Side-chain edits in a minibinder against FKBP1A

A tryptophan forms the floor of the hydrophobic pocket of FKBP1A, the peptidyl-prolyl cis-trans isomerase that binds FK506 and rapamycin. Aromatic and aliphatic side chains line the walls above it, and loops and charged residues make up the rim.

The target sequence was: MGVQVETISPGDGRTFPKRGQTCVVHYTGMLEDGKKFDSSRDRNKPFKFTLGKQEVIRGWEEGVAQMSVGQRAKLIISSDYAYGATGHPGIIPPHATLVFDVELLKLE

The starting design, a helical minibinder of 90 residues, was: MSLEELERRAKEVIKRFREDLEMIDKEKDIEKKRQGLFMARKLKLEVEDLLEQIRNNDEESAREIYRRLLRKFRYYMRLYRRLKRDFEAQ

Backbone model:
Amino acid sequence: MGVQVETISPGDGRTFPKRGQTCVVHYTGMLEDGKKFDSSRDRNKPFKFTLGKQEVIRGWEEGVAQMSVGQRAKLIISSDYAYGATGHPGIIPPHATLVFDVELLKLE
Amino acid sequence: MSLEELERRAKEVIKRFREDLEMIDKEKDIEKKRQGLFMARKLKLEVEDLLEQIRNNDEESAREIYRRLLRKFRYYMRLYRRLKRDFEAQ
């Protein structure tokens, strides 16, 4: 299916992002073997994106939309929904499945 | 992290930021542009964090290093903003 959402900590179960809303998240991005390649937590500064604007990879668009405010979840994203056959040289291998630990802090 | 290490890392990330933006600028496939801009956004945030740490460093040379790196970063930020704007307009 492209992205699997595994809850780490539940959210409110009621407030889900809608198209056009800004999602405020913390995340840690890892390769399938657990190697971290990026984290907003290391910078102590949340990441913001607007849902539906295609500002993020497809796995985030579909995965974060399934999360309620306050939820922390592991997004397991197939390469087709991430960086595909090309990957990102030096950082993401071709055909890589990615794991993102994402916490939806609030909507704006 | 020492000032020397901060400068080295910031140069490395700014170089990667430039390289990614140049690739995005040439890319015609919408999905590849999307992927590139997402990565570029994360590199931008890393540069901002490193620059803030350099700005806060007590060594006198940090001021000149900060100014030089910030000028280079701002140059590429103009390209980033244009590419993001163009992508959003589709």

All structures were computed, as was every gain or loss in binding; nothing was measured. In the starting model, the binder's second helix lay across the pocket, with the first and third helices reaching the rim. Each trial made one edit to the running best.

Trial 1 changed Asp20 to Tyr in the binder's first helix, where the aspartate rested against target His88 and hydrogen-bonded to it. In this binder, the edit was predicted to impair binding severely. No reliable pose emerged, so I could only infer that the ring was too bulky to sit beside the histidine's loop.

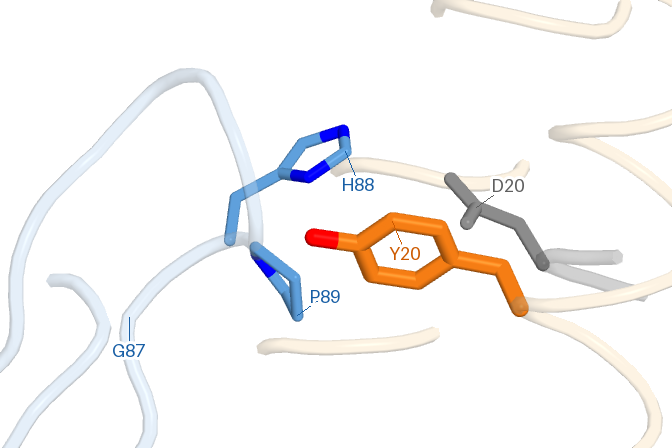
Asp20 to Tyr near target His88 and Pro89, with the old side chain in gray, the new one in orange and target residues in blue. Only one of the repeated predictions is pictured each time, with dashes for its possible hydrogen bonds; only those that persist from model to model count as bonds in the text.

Trial 2 changed Met39 to Phe in the second helix. The methionine nestled among target Tyr83, His88 and Ile91. With this edit made, the running best remained by far the better predicted binder. The variant could not be placed with confidence; perhaps a rigid ring followed this surface less well than a flexible chain.

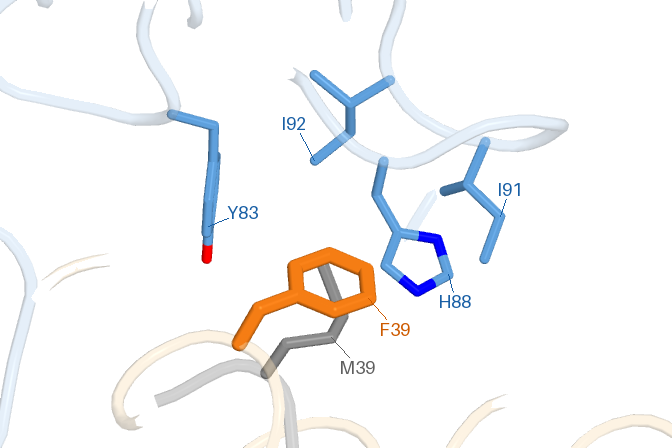
Met39 to Phe, with target Tyr83, His88, Ile91 and Ile92.

Trial 3 changed Lys42 to Leu, also in the second helix. The lysine lay against target Tyr27 and Asp38 and hydrogen-bonded to Tyr83. Introducing leucine raised predicted binding greatly, and the edit was carried forward. Leu42 traded those contacts for packing against target Phe47. Burying a charge among aromatic rings had probably cost more than the lysine's polar contacts repaid.

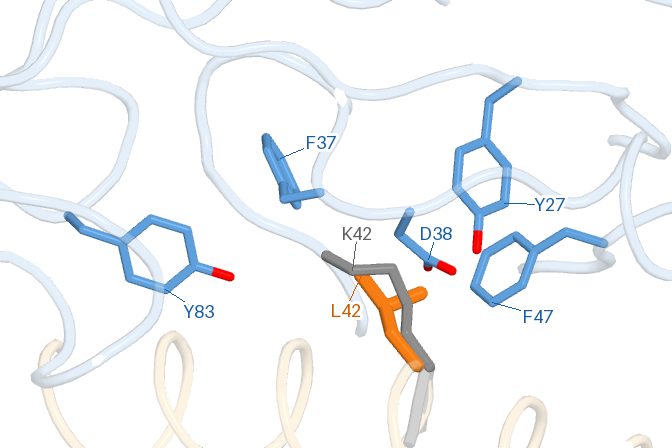
Lys42 to Leu, with target Tyr27, Asp38, Phe47 and Tyr83.

Trial 4 changed Ile30 to Arg near the start of the second helix, where the isoleucine had no lasting contact with the target. The computed consequence was weaker binding. Arg30 hydrogen-bonded to target Gln54, and binder Arg16 gained hydrogen bonds to target His88 and the Pro89 backbone. These added contacts did not explain the loss.

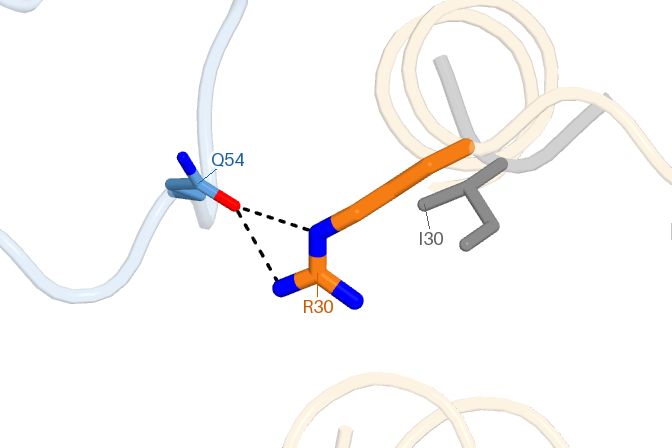
Ile30 to Arg beside target Gln54.

Trial 5 changed Met23 to Leu in the first helix, where the methionine leaned on target Pro89. The edit yielded a predicted binder about equivalent to the running best and was not kept. Leucine met the same proline, suggesting that either hydrophobic side chain could cover it.

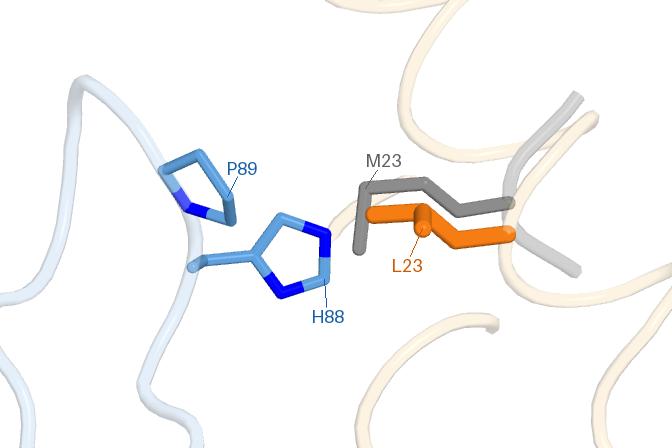
Met23 to Leu beside target His88 and Pro89.

Trial 6 changed Leu45 to Phe in the second helix. The leucine sat against target Arg43 and Phe47. Once introduced, phenylalanine impaired modelled binding. The ring kept both partners and also reached target Ser40, Lys45 and Pro46, while binder Arg41 picked up target Glu55. The contacts gave no clear reason for the loss, but covering more of this rim evidently did not help.

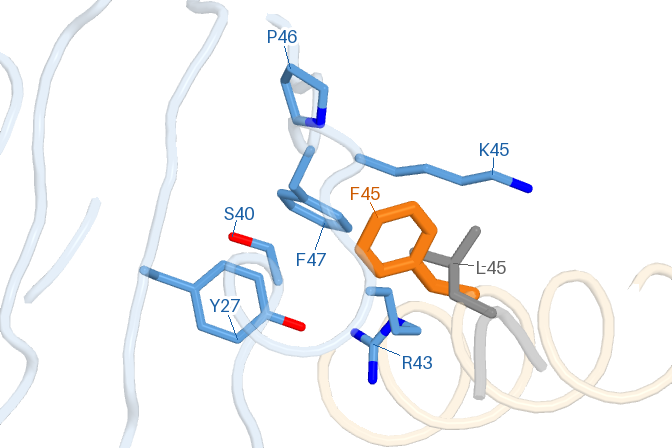
Leu45 to Phe, with target Ser40, Arg43, Lys45, Pro46 and Phe47.

Trial 7 changed Arg41 to Tyr in the second helix. The arginine ran along target Phe47 and hydrogen-bonded to the backbone of Lys48. Against this variant, the running best was predicted to be much the better binder. The model gave no trustworthy pose. Arginine offers an aliphatic stem with hydrogen-bond donors at its tip, and tyrosine presumably could not fill both roles in the same geometry.

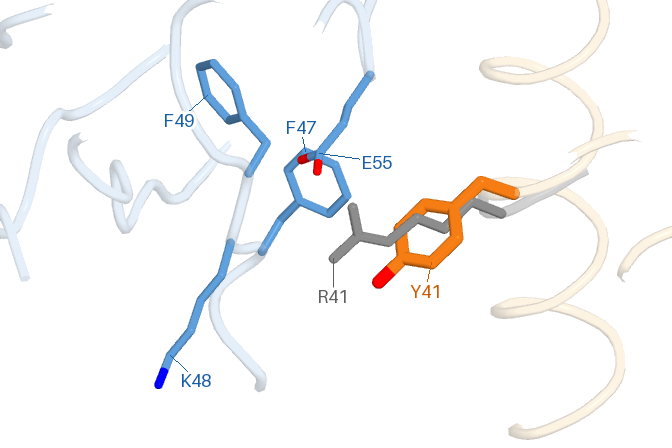
Arg41 to Tyr, with target Phe47, Lys48, Phe49 and Glu55.

Trial 8 returned to the binder's contact with target His88, changing Asp20 to Gln. Introducing glutamine lowered predicted binding. It preserved both the hydrogen bond and the packing with the histidine, and binder Phe38 gained contact with target Tyr83. As with tyrosine, I suspected that a larger side chain was awkward here.

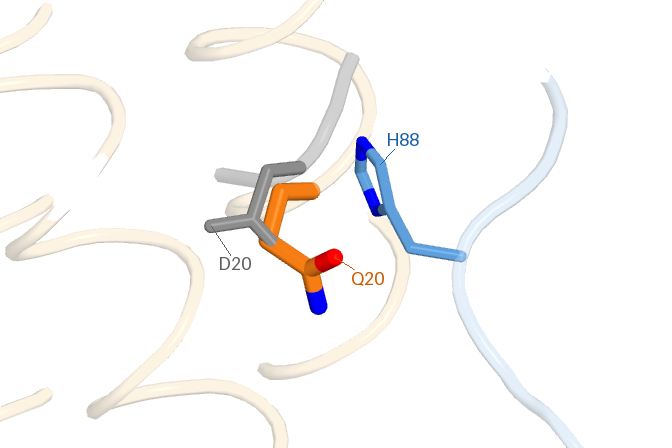
Asp20 to Gln beside target His88.

Trial 9 changed Asp49 to Gln farther along the second helix, where the aspartate lay against target Arg43. The predicted consequence was greatly weakened binding. Glutamine still touched that arginine, so the contacts alone offered no explanation. The edit had both lengthened the side chain and removed its charge, and this trial could not separate the two.

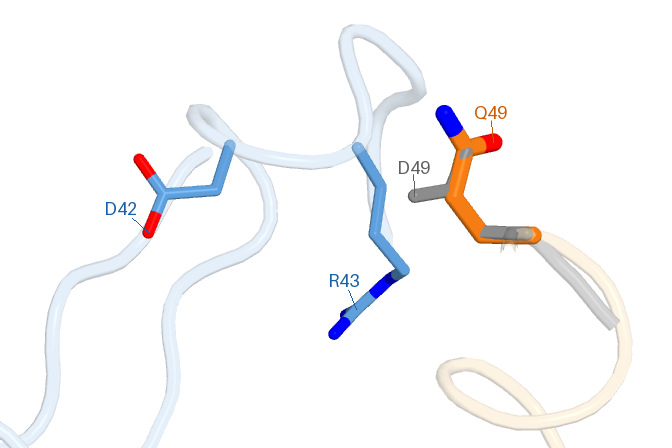
Asp49 to Gln beside target Asp42 and Arg43.

Trial 10 changed Glu46 to Asp in the second helix. The glutamate held its negative charge close to that of target Asp38. The edit yielded a far looser binder in the prediction. Asp46 formed a salt bridge with target Arg43 but stayed near Asp38; the pose shifted, and binder Asp20 lost its packing against target His88. Shortening the acid apparently disturbed the fit without relieving the repulsion.

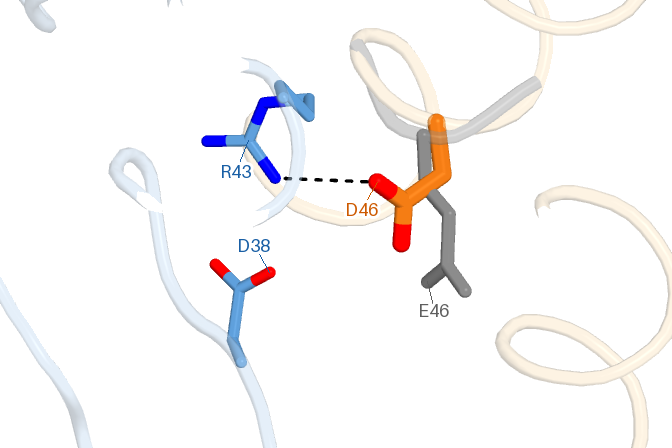
Glu46 to Asp, with target Asp38 and Arg43.

Trial 11 changed Phe87 to Thr in the binder's third helix, where the ring only grazed target Gln54. In this binder, threonine was predicted to impair binding severely. It made no persistent target contact, and binder Arg34 lost its hydrogen bond to the backbone of target Val56. The ring may have mattered mainly as a support for neighboring parts of the binder.

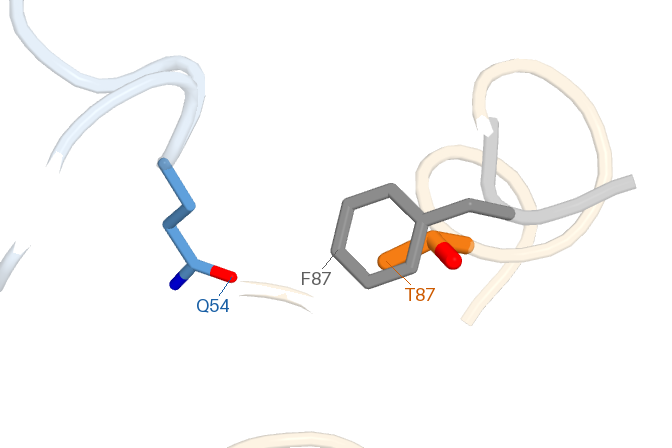
Phe87 to Thr beside target Gln54.

Trial 12 changed Leu45 to Asn, replacing the binder side chain that lay on target Arg43 and Phe47. With this edit, the running best was roughly matched in predicted binding and stayed in place. Asparagine merely brushed the same residues. Taken with the phenylalanine result, this suggested that hydrophobic packing at this position contributed little.

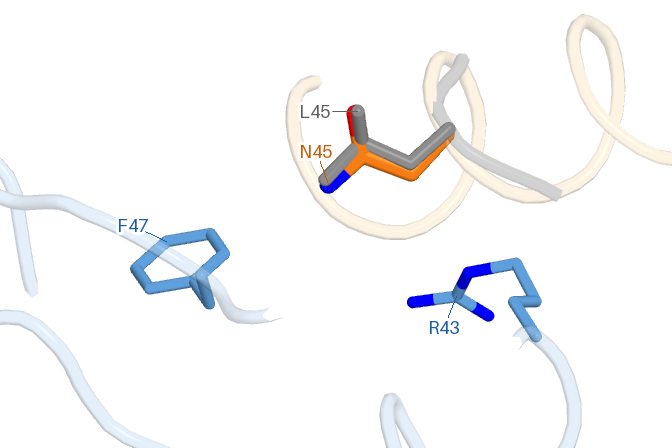
Leu45 to Asn, with target Arg43 and Phe47.

Trial 13 changed Phe38 to Met. From the second helix, the ring reached into the pocket to meet target Phe47, Val56, Ile57 and Trp60, the tryptophan at the floor. Introducing methionine lowered predicted binding sharply. There was no dependable pose to inspect, but a thin, flexible chain seemed unlikely to fill the cavity as the ring had.

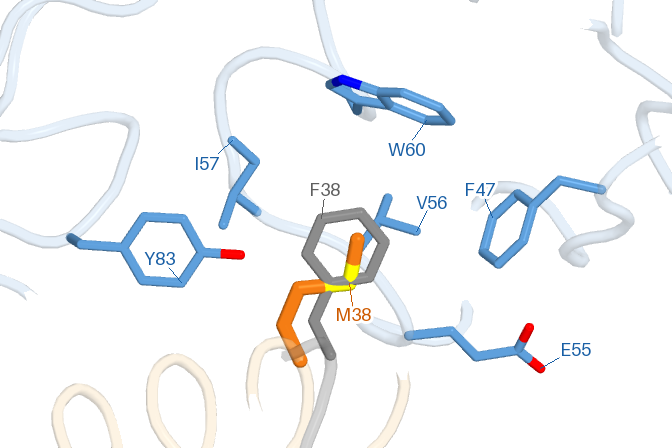
Phe38 to Met, with target Phe47, Val56, Ile57 and Trp60.

Trial 14 changed Asp49 to Ser, again at the binder's contact with target Arg43. The computed result was essentially preserved binding, and the edit was not adopted. Serine also lay against the arginine. Since a small neutral residue sufficed, glutamine's problem had more likely been its length than its lack of charge.

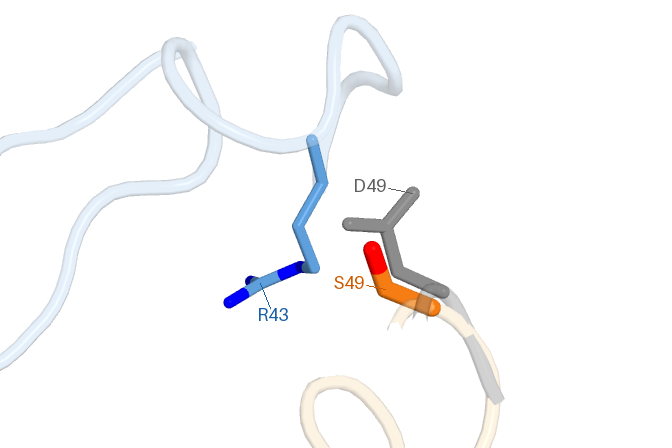
Asp49 to Ser beside target Arg43.

Trial 15 changed Phe38 to Leu, once more replacing the binder's ring above target Trp60. The edit yielded a much looser predicted binder, again with no convincing pose. Two hydrophobic substitutes had now fared badly, which suggested that the pocket favored the size and flat aromatic face of phenylalanine.

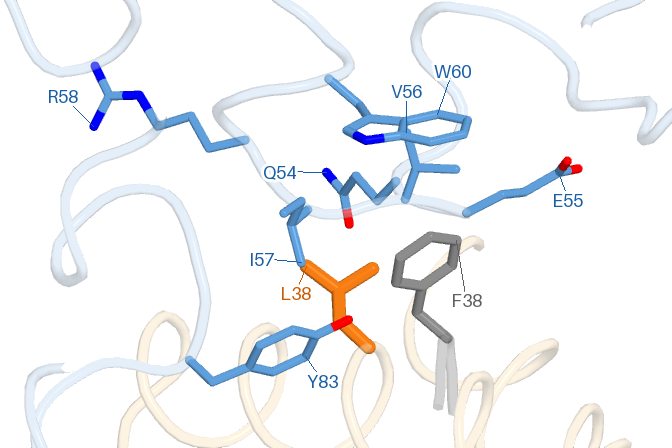
Phe38 to Leu, with target Val56, Ile57, Trp60 and Tyr83.

Trial 16 changed Glu46 to Gln, at the binder carboxylate that sat near target Asp38. When introduced, the amide improved predicted binding greatly, and it joined Leu42 in the running best. Gln46 packed against target Asp38 and hydrogen-bonded both to it and to the backbone of Phe37. A likely repulsion had become an attraction at about the same reach, whereas aspartate had kept the unfavorable charge.

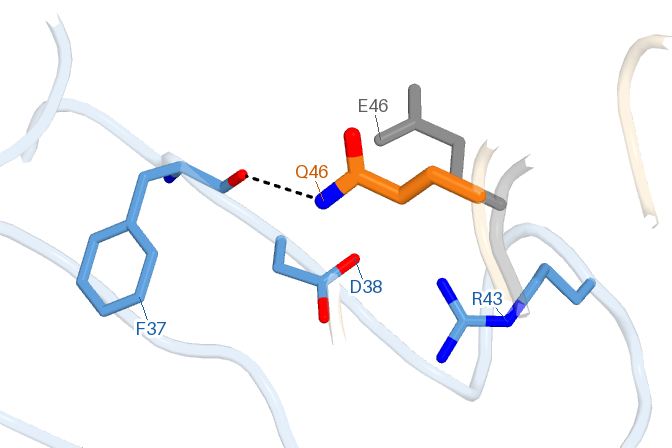
Glu46 to Gln, with target Phe37, Asp38 and Arg43.

Trial 17 changed Asp20 to Ser. The binder's aspartate was still packed against target His88 and hydrogen-bonded to it. With this edit, the running best was outperformed in predicted binding, and serine was carried forward. Ser20 kept the hydrogen bond without the packing, and binder Met39 gained contact with target Phe37. A smaller polar residue may have let the binder settle better, consistent with the losses for glutamine and tyrosine.

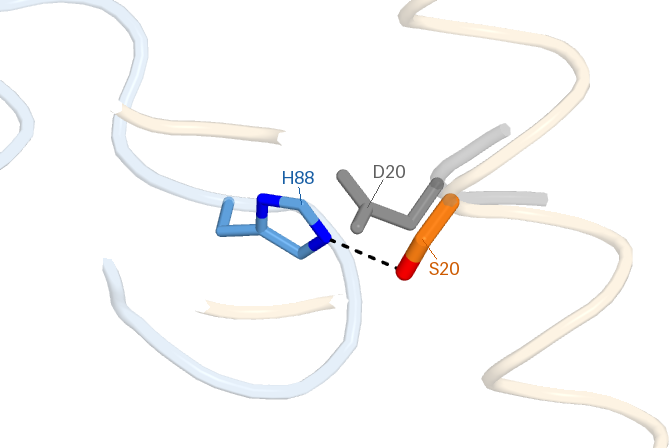
Asp20 to Ser beside target His88.

Trial 18 changed Arg34 to Thr in the second helix. The arginine lay along target Gln54 and hydrogen-bonded to it and to the Val56 backbone. Introducing threonine left predicted binding about intact, and the running best kept its arginine. Thr34 retained only the packing with Gln54. Binder Met23 gained contact with target His88, while the backbone of binder Met39 lost a hydrogen bond to target Tyr83. The arginine's hydrogen bonds apparently brought little net benefit, so losing one was probably not the whole story in trial 11.

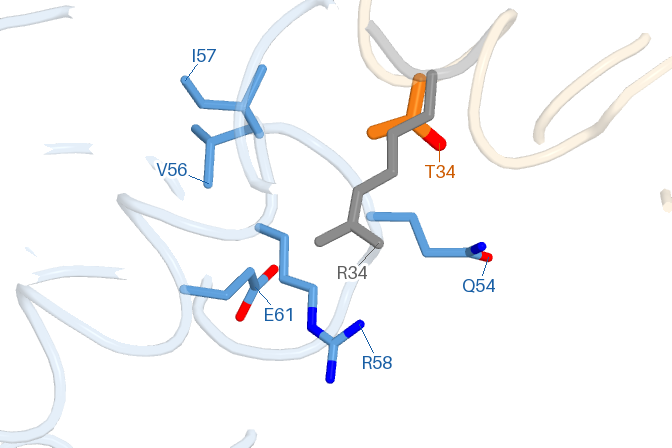
Arg34 to Thr, with target Gln54, Val56 and Arg58.

Trial 19 tried Met39 to Phe in the updated binder. The methionine now touched target Phe37, Tyr83, His88, Ile91 and Ile92, and its backbone hydrogen-bonded to Tyr83. The predicted consequence was weakened binding. Phenylalanine kept most of that packing but lost Phe37 and the hydrogen bond. Also gone were the hydrogen bonds from binder Ser20 to target His88 and from the binder's Gln35 backbone to target Tyr83, along with binder Leu42's contact with target Phe47. The ring seemed to fit only at its neighbors' expense.

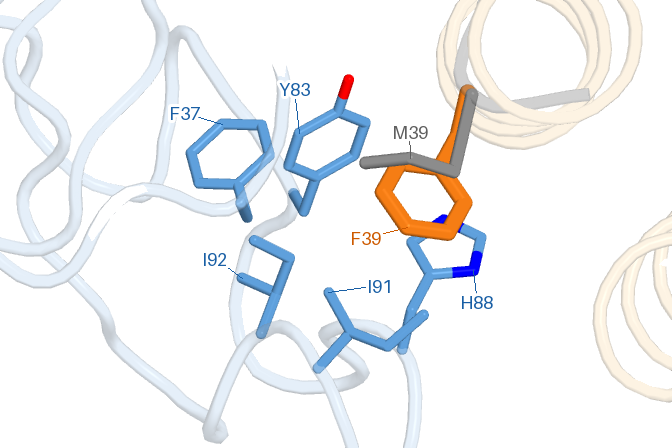
Met39 to Phe, with target Phe37, Tyr83, His88, Ile91 and Ile92.

The best design overall combined Lys42 to Leu, Glu46 to Gln and Asp20 to Ser. It was predicted to bind far better than the start, and its interface was modelled with confidence.

Its sequence was: MSLEELERRAKEVIKRFRESLEMIDKEKDIEKKRQGLFMARLLKLQVEDLLEQIRNNDEESAREIYRRLLRKFRYYMRLYRRLKRDFEAQ

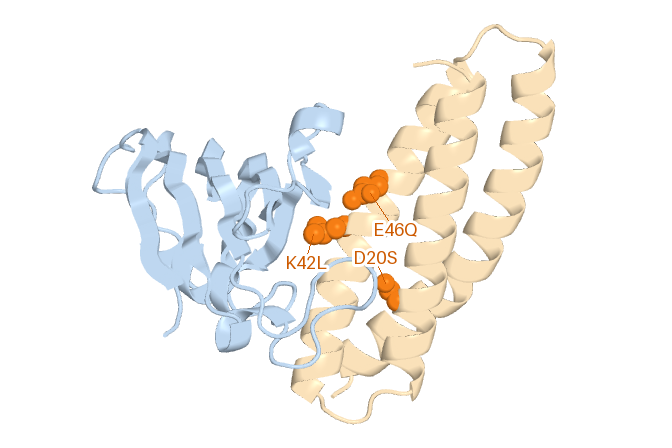
The final complex, with the target in pale blue, the binder in pale orange and the side chains that differ from the start as orange spheres.

The predictions favored a hydrophobic center on the binder's second helix: an aromatic Phe38 reaching target Trp60, a flexible Met39 against target Tyr83 and the Ile91 loop, and an uncharged Leu42 against target Tyr27 and Phe47. Around that center they favored a neutral amide at binder position 46 facing target Asp38, a small hydrogen-bonding residue at 20 facing target His88, and a short side chain at 49 beside target Arg43. Binder Arg41, spanning target Phe47, Lys48 and Glu55, and binder Phe87 both appeared worth keeping, though each was tested with only one substitute.

Binder positions 23, 34 and 45 tolerated leucine, threonine and asparagine, respectively. The models disfavored lysine at 42, an acid at 46, arginine at 30, aliphatic replacements for the ring at 38, and extra bulk at 20, 39, 45 or 49, even where the larger side chain touched more of the target.